The target is the bacterial quinol monooxygenase YgiN.

Target sequence: MLIVTGTIELDEDSVAPAREAARVMMEETRREDGCLTYEFAQVIGTETRFRIYEEWRDRAALEAHFATPHMATFRAALAGLNVVSRRLVTISDGRIEPL

Starting nanobody, numbered sequentially along the chain: QVQLVESGGGLVQAGDSLRLSCAASGRTLSGYDVAWFRQAPGKEREFVAAIVWSGGFPYYADSVRGRFTISKDNAKNTVNLRMNSLKSEDTAIYYCAAVDPTRTYSLRKAKDYDYWGQGTQVTVSS

The predicted pose of the binder on its target:
């Protein structure tokens, strides 16, 4: 299992269009065979900061995700927006245990 | 460590197109976020465009959106900037920069990028 997680900060004018593009992206991505979890979340107490959390069966599933038509649509939508900052990482070989 | 070299600069006329290339040696550009900055005489370096490694998402300064296109060529280990509809205001030294995206950084701030090329001159005459 592969985790993709991080944060993205937008300027204020990009928030509404980014939320709409993300809504569509989440709907389409959750139908992909190798997608286990796919969430874009607005950080409580902010208007412009988003947490990204994804779980993929394996790296091949993530690579297939990058080739999808809905990913191409999402890239085009974000290219028209002002992303201020980001940090996005993959986490692999993690051990899942009860808390 | 990443060693960056820019190429493709030159003298062109307003309305022309030009393609800049940023090549890496020592390591692949895979796993790095890459940006182009530019610096006109007497001005600070300003953000032009960036492409993030994960997902290949491009980002642009407002002044170049719709005219410039940033892309990656994984086979050649390069990041390219296609500049269309060039204006005299685009005259600058263009720098390629890279950052390890596993830490928080500001995509548009030069000071947050770890690796820099030496720059390539673009001159747009009217």
């Amino acid at each position: 299992m592969l985790i993709v997680t991080g944060t993205i900060e937008l300027d204020e004018d990009s928030v509404a269009p980014a939320r709409e593009a993300a809504r569509v992206m989440m709907e389409e991505t959750r139908r992909e065979d190798g997608c286990l979890t796919y969430e874009f979340a607005q950080v409580i107490g902010t208007e412009t900061r988003f947490r990204i959390y994804e779980e993929w069966r394996d790296r091949a599933a993530l690579e297939a995700h990058f080739a999808t038509p809905h990913m191409a649509t999402f890239r085009a939508a974000l290219a028209g927006l002002n992303v201020v900052s980001r940090r996005l990482v993959t986490i692999s070989d993690g051990r899942i245990e009860p808390l | 460590q990443v060693q960056l070299v820019e190429s493709g600069g030159g003298l062109v006329q307003a309305g022309d197109s030009l393609r800049l290339s940023c090549a890496a040696s020592g390591r692949t550009l895979s796993g790095y976020d890459v940006a182009w900055f530019r610096q006109a005489p007497g001005k600070e370096r300003e953000f032009v465009a960036a492409i993030v490694w994960s997902g290949g998402f491009p980002y642009y300064a407002d002044s170049v959106r719709g005219r410039f296109t940033i892309s990656k060529d994984n086979a050649k280990n390069t990041v390219n900037l296609r500049m269309n509809s060039l204006k005299s205001e685009d005259t600058a030294i263009y720098y390629c920069a890279a950052v390890d995206p596993t830490r928080t950084y500001s995509l548009r701030k030069a000071k947050d990028y770890d690796y820099w090329g030496q720059g390539t001159q673009v001159t747009v005459s009217s």

All structures and effects on binding described here are a prediction model's presumably sensible guesses, and none has been measured.

The first design is G55L+Y105W, and by the model it is less likely to bind than the start. Originally, G55 in the binder's CDR2 loop hydrogen-bonds through its backbone to target R75, while Y105 in CDR3 rests against target R86. The edited nanobody cannot be placed reliably on the target, so there are no new contacts to read, and neither edit can be blamed separately. The start remains the running best.

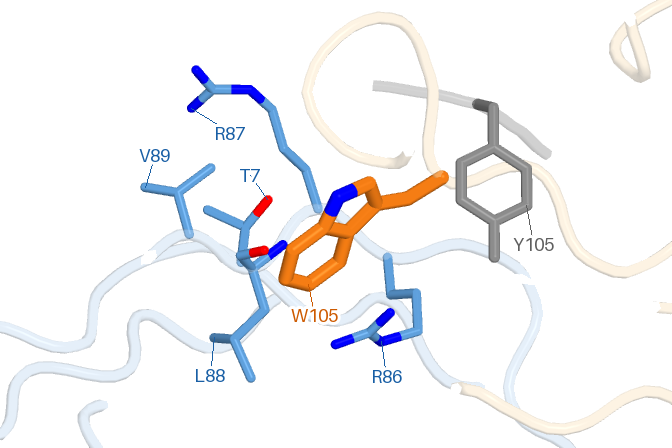
Y105W laid onto the earlier design's pose near target R86, R87 and L88, with the old side chain gray, the new one orange and target residues blue. Only one of the repeated predictions is pictured each time, with dashes for its possible hydrogen bonds; the discussion ignores those that don't recur across predictions.

With Y105N alone, predicted affinity is lower. The tyrosine that lay against target R86 becomes a short amide, and the binder's position becomes uncertain. Aromatic rings pack well against arginine, and asparagine probably offers too little surface to do that job.

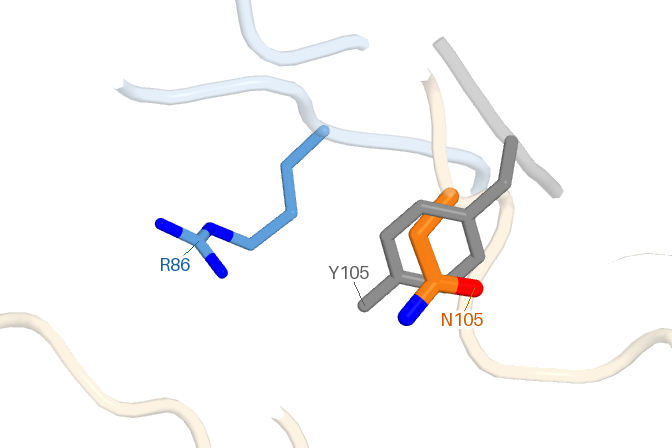
Y105N beside target R86.

T104Y, in CDR3, leaves the modelled interaction about as strong as before. Threonine lies against target R87; tyrosine keeps that contact and adds a hydrogen bond to target S85. An extra hydrogen bond need not help, since both partners must give up bonds to water to form it. T104 stays.

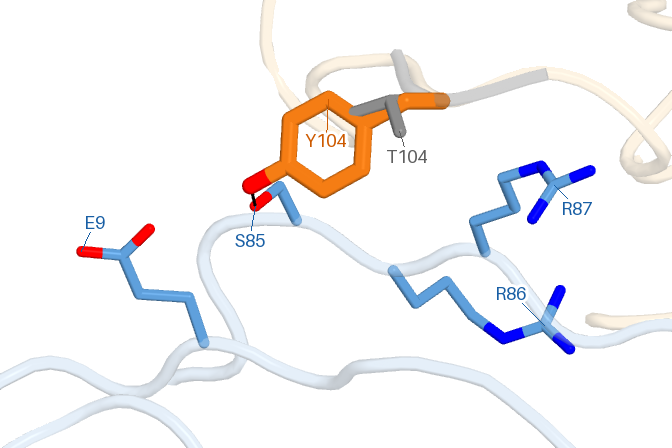
T104Y with target S85, R86 and R87.

The next design, Y105F, weakens the modelled interaction. Phenylalanine keeps the ring that met target R86 and lacks only the hydroxyl, yet no dependable arrangement of the complex emerges. This suggests that a ring alone is insufficient here, although the contacts do not reveal what the hydroxyl contributes.

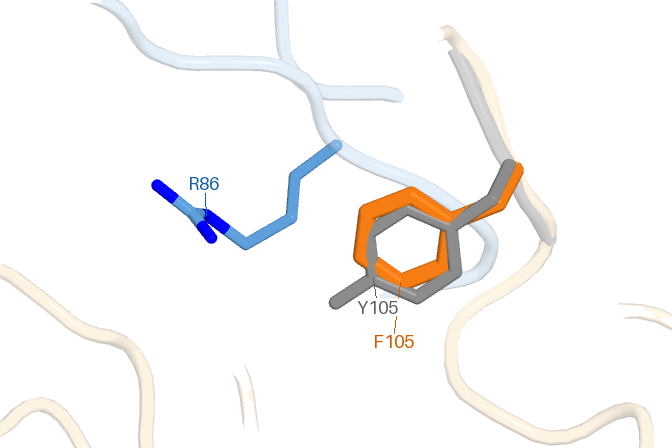
Y105F next to target R86.

G56P makes the nanobody less likely to bind, by the model. This CDR2 glycine only grazes target R75, but with proline the model cannot settle where the binder sits. Proline restricts the backbone and has no amide hydrogen to donate, so it may prevent a loop shape that glycine allows. The running best is still the start.

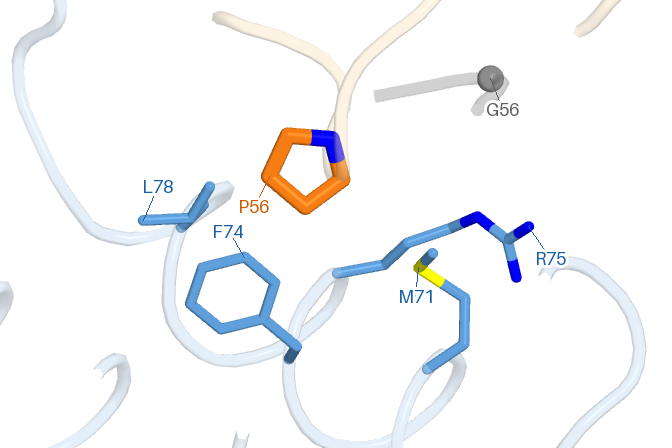
G56P laid onto the earlier design's pose, by target M71, F74, R75 and L78.

For S54A+G55S, both in CDR2, predicted affinity is higher. A54 only brushes target F66, as the serine before it did. S55 keeps the backbone hydrogen bond to target R75 and adds a contact with F66 that glycine lacked. Over in CDR3, L107 gains packing against target S85, and R108 against target N82. The new contact at position 55 is a plausible contributor, but the two edits arrive together and share the credit. Both are carried forward in the new running best.

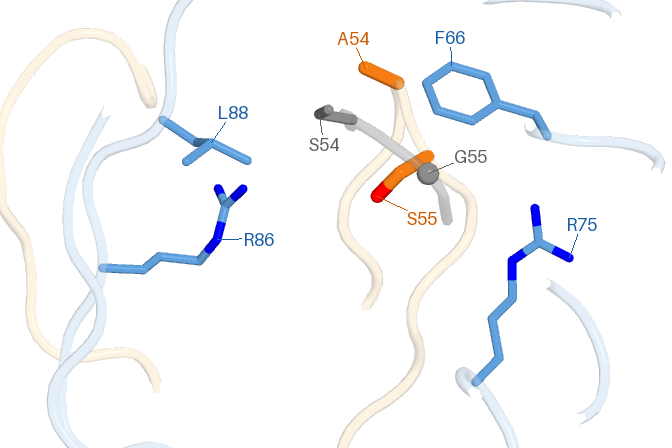
S54A+G55S with target F66, R75, R86 and L88.

With Y59L, the modelled interaction gets much weaker. Y59 in CDR2 sits against target V83, whereas the leucine variant has no trustworthy placement. Leucine is chemically a reasonable partner for valine, so the reach or flat shape of tyrosine may matter more than hydrophobicity alone. The edit is dropped.

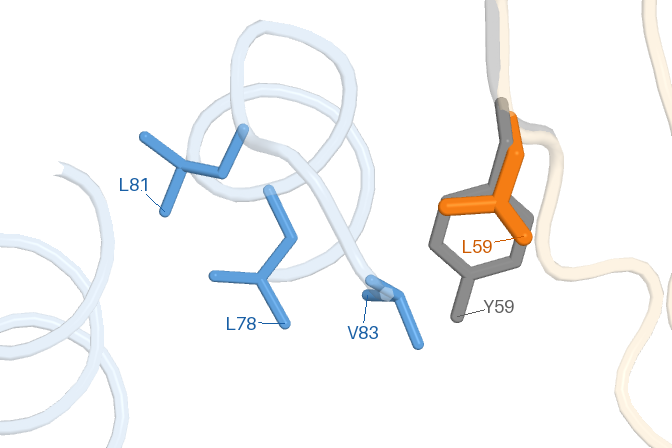
Y59L near target L78, L81 and V83.

V52W+S55W puts two tryptophans into CDR2, and predicted affinity falls. Locally, both gain contacts. W52 keeps valine's contact with target R86 and reaches target V83, while W55 retains serine's contacts with target F66 and R75 and extends to target L88. Elsewhere, however, packing is lost between binder Y60 and target A79, binder R65 and target G80, and binder R108 and target N82. One or both rings may shift the nanobody enough to loosen that side of the interface. Neither edit is kept.

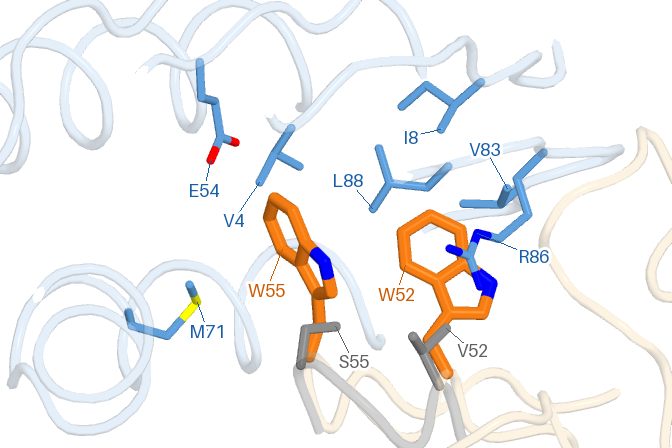
V52W+S55W among target M71, V83, R86 and L88.

By the model, the Y105K design is far less likely to bind. In the running best, Y105 both lies against target R86 and shares a backbone-to-backbone hydrogen bond with it. With lysine, the predicted complex becomes unreliable. Losing tyrosine is already costly in the other variants, and a positive charge beside arginine may add repulsion.

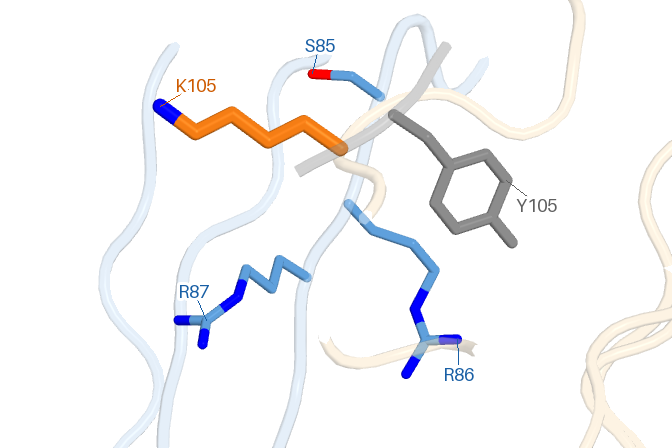
Y105K alongside target S85, R86 and R87.

V52T strengthens the modelled interaction. Threonine is nearly the same shape as valine and sits against target R86 just as valine did. The only contact change is that binder R108 no longer packs against target N82, so the contacts do not explain the gain. Perhaps a hydroxyl suits the charged surroundings of R86 better than a methyl group. V52T joins S54A+G55S in the running best.

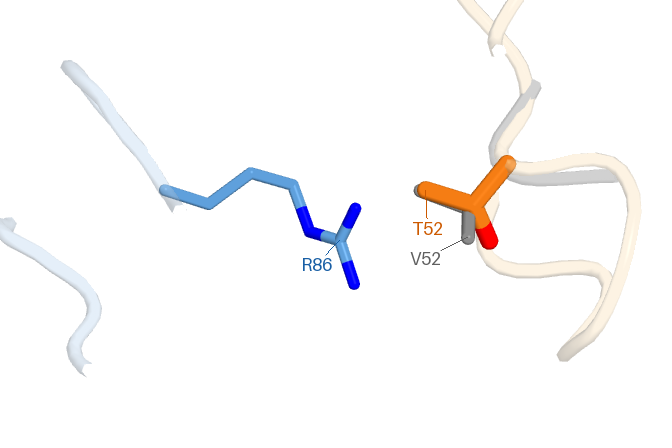
V52T beside target R86.

After D33Q, in CDR1, predicted affinity is much lower. Aspartate forms a salt bridge with target R86, the arginine that binder T52, Y105 and L107 also surround. Glutamine is longer and neutral, and the model finds no convincing way to seat this variant. The likely lesson is that an arginine enclosed by an interface needs a countercharge. D33 stays.

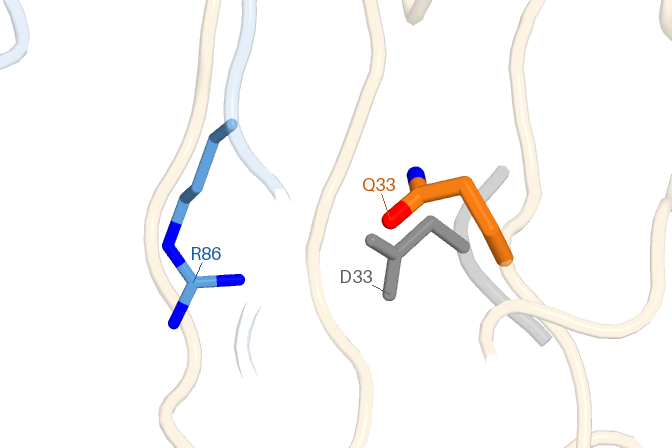
D33Q with target R86.

F57S+T104F makes the modelled interaction far weaker. F57 in CDR2 nestles among target M71, F74, R75 and L78, a helical patch, while T104 now only skims target S85, R86 and R87. The new complex is too uncertain for its contacts to be read. Serine could hardly cover that largely hydrophobic patch, and a ring at 104 was tolerated earlier, so F57S is the likelier cause, though it is not tested alone.

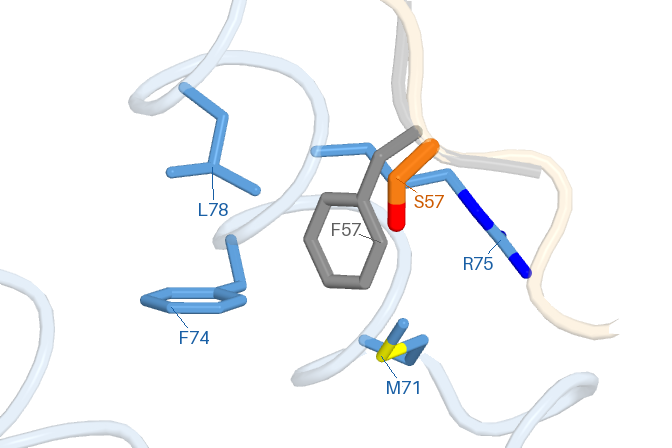
F57S facing target M71, F74, R75 and L78.

With P58Y, the nanobody is far more likely to bind, by the model. The CDR2 proline makes only glancing contact with target R75, L78 and A79. Tyrosine lies properly against R75 and A79, although binder Y60 gives up its own contact with A79. The broad ring probably covers helical surface that proline could not reach, and releasing proline's backbone constraint may also help. The running best now carries V52T+S54A+G55S+P58Y.

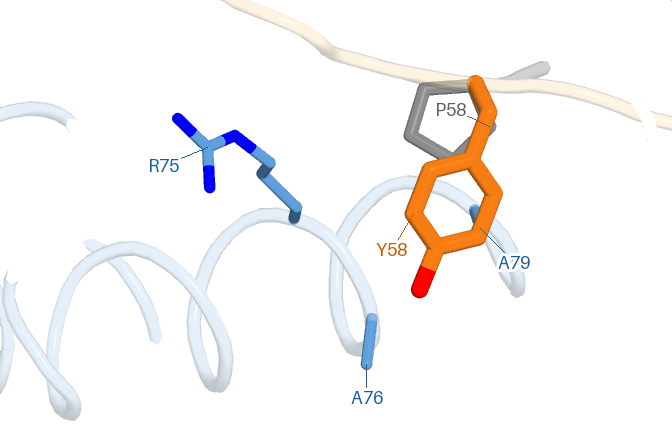
P58Y by target R75, A76 and A79.

Predicted affinity for T52Y+Y105L is much lower. Y52 still lies against target R86 and adds a hydrogen bond to its backbone, and binder S55 and F57 also pick up contacts with that arginine. But L105 only grazes target S85 and R86, losing tyrosine's packing and backbone hydrogen bond. The salt bridge from binder D33 to R86 disappears too, along with binder G56's backbone hydrogen bond to target R75 and binder L107's contact with target V83. The pair seems to rearrange the surroundings of R86 at the expense of its most useful partners, and both edits are discarded.

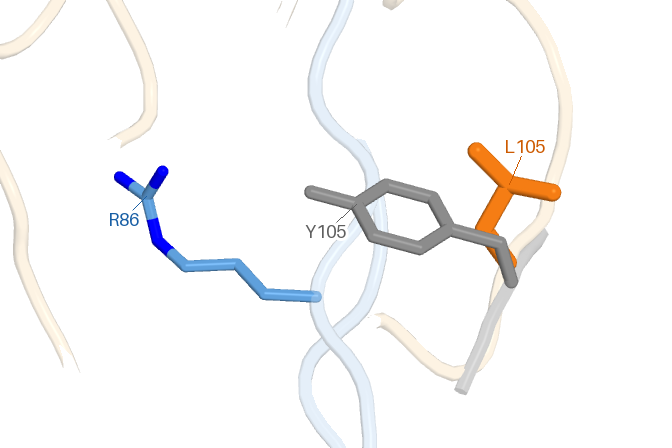
Y105L near target R86.

R103E reverses a charge in CDR3, with predicted affinity essentially unchanged. Arginine and glutamate alike make only faint contact with target R86 and R87. A negative charge near two arginines looks attractive, but this side chain is probably too loosely engaged for its charge to count. The running best keeps R103.

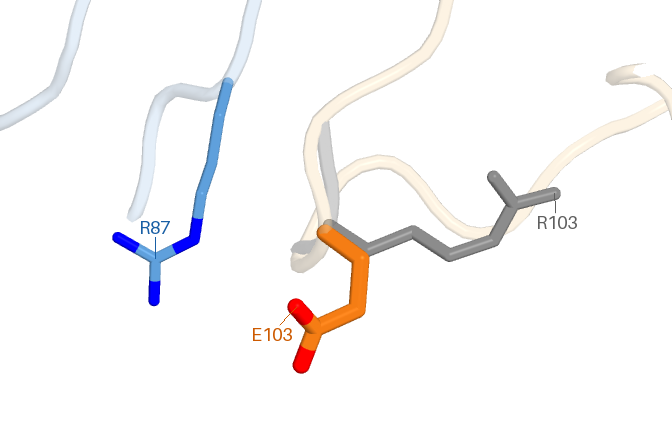
R103E next to target R87.

The Y59I+S106K design is much less likely to bind, according to the model. Isoleucine loses tyrosine's contact with target V83 and finds no consistent replacement, and neighbouring binder Y58 comes away from target R75 and A79. In CDR3, position 106 only brushes target V84 and S85 with either side chain. Taken with Y59L, this suggests that Y59 helps hold this stretch of CDR2 against the target, although a contribution from the lysine cannot be excluded.

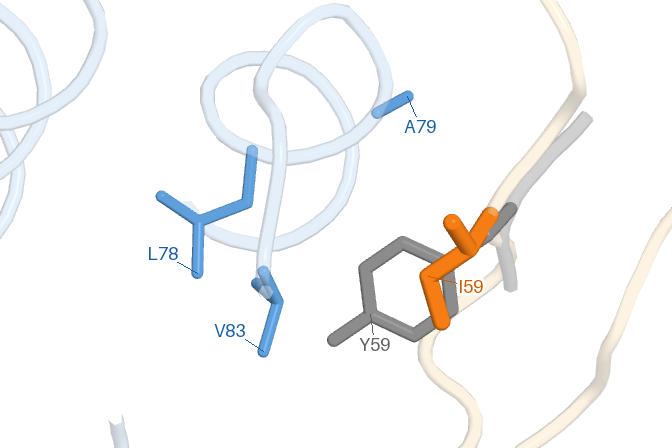
Y59I with target L78, A79 and V83.

With S55Y, the strength of the modelled interaction is about the same. Tyrosine preserves serine's contact with target F66 and its backbone hydrogen bond to target R75. It also reaches target V4, M71 and L88 and hydrogen-bonds to target E54, while binder F57 loses its contact with M71. There is evidently room for a ring here, but its gains may be offset by that loss or by the cost of stripping water from E54. S55 is retained.

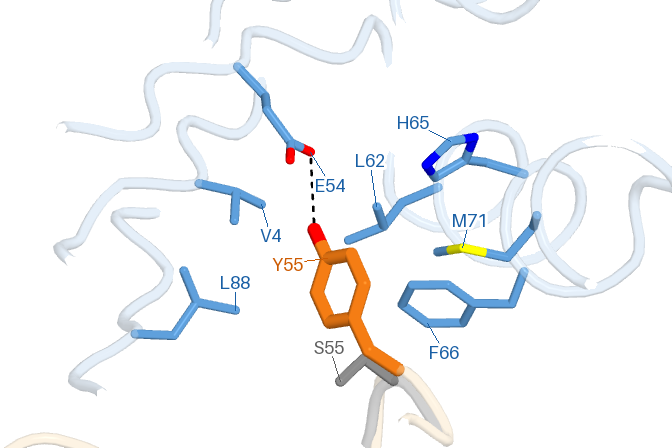
S55Y among target V4, E54, F66, M71 and L88.

G56L lowers predicted affinity sharply. Leucine keeps glycine's backbone hydrogen bond to target R75 and adds packing against it. Binder Y59 also gains contact with target R86, and binder R65 a hydrogen bond to target N82, but binder Y58 leaves target A79. These changes do not readily explain so large a drop. As with G56P, the loop may depend on a conformation that glycine adopts most easily. The edit is not kept.

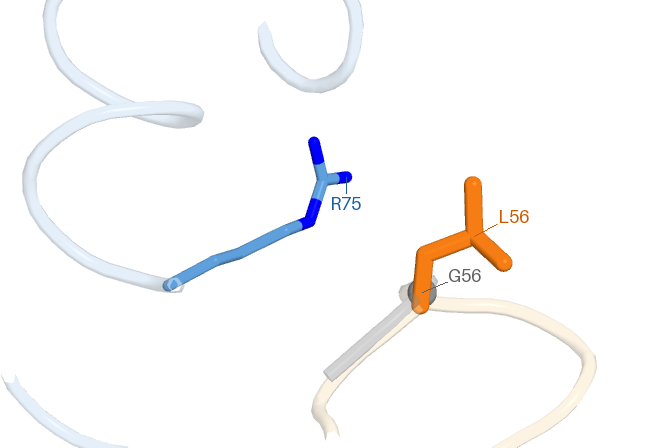
G56L beside target R75.

The best design overall is V52T+S54A+G55S+P58Y, with all four edits in CDR2. By the model it is far more likely to bind than the start, and its interface is predicted with confidence.

Final sequence: QVQLVESGGGLVQAGDSLRLSCAASGRTLSGYDVAWFRQAPGKEREFVAAITWASGFYYYADSVRGRFTISKDNAKNTVNLRMNSLKSEDTAIYYCAAVDPTRTYSLRKAKDYDYWGQGTQVTVSS

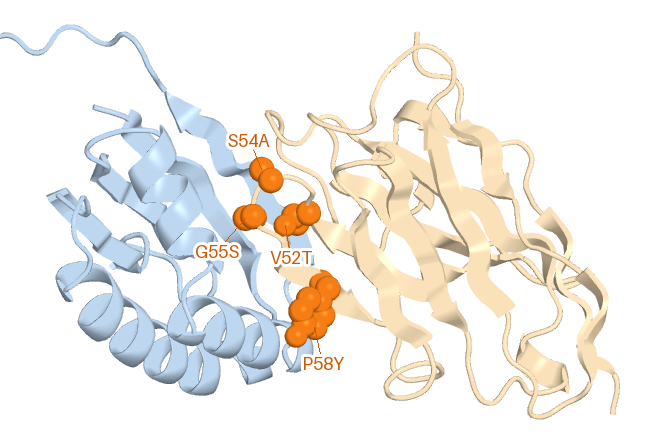
The whole final complex, with the target pale blue, the binder pale orange and the side chains of V52T+S54A+G55S+P58Y as orange spheres.

The predictions favor a binder that holds two neighbouring parts of YgiN. One is the strand around target R86. That arginine is best served by a negative charge at binder position 33, a compact side chain at 52, preferably threonine, and tyrosine at 105, where even phenylalanine falls short. CDR3 runs along the strand, with binder T102, Y105 and L107 making hydrogen bonds through their backbones to target R87, R86 and V84, respectively. Binder R108 hydrogen-bonds to target N82, and framework R65 to the backbone of target A79. Positions 65, 102, 107 and 108 are never edited, so their side-chain preferences remain open.

The other part is the helical surface from target F66 to A79, together with nearby V83. Here the predictions favor three consecutive aromatic residues in CDR2: F57 against target M71, F74, R75 and L78, Y58 against target R75 and A79, and Y59 against target V83. Introducing Y58 gives the largest predicted gain. Glycine is preferred just before these rings, at 56, and serine is sufficient at 55.

The modelled results argue against neutralizing binder D33, replacing Y105 or G56, or removing the rings at 57 and 59. Large rings at 52 also look unfavorable, though they appear only alongside other edits. Extra contacts at 55 or 104 and a charge reversal at 103 bring no clear predicted benefit. A new contact seems most worthwhile when it leaves the partners of target R86 and the aromatic packing of CDR2 intact.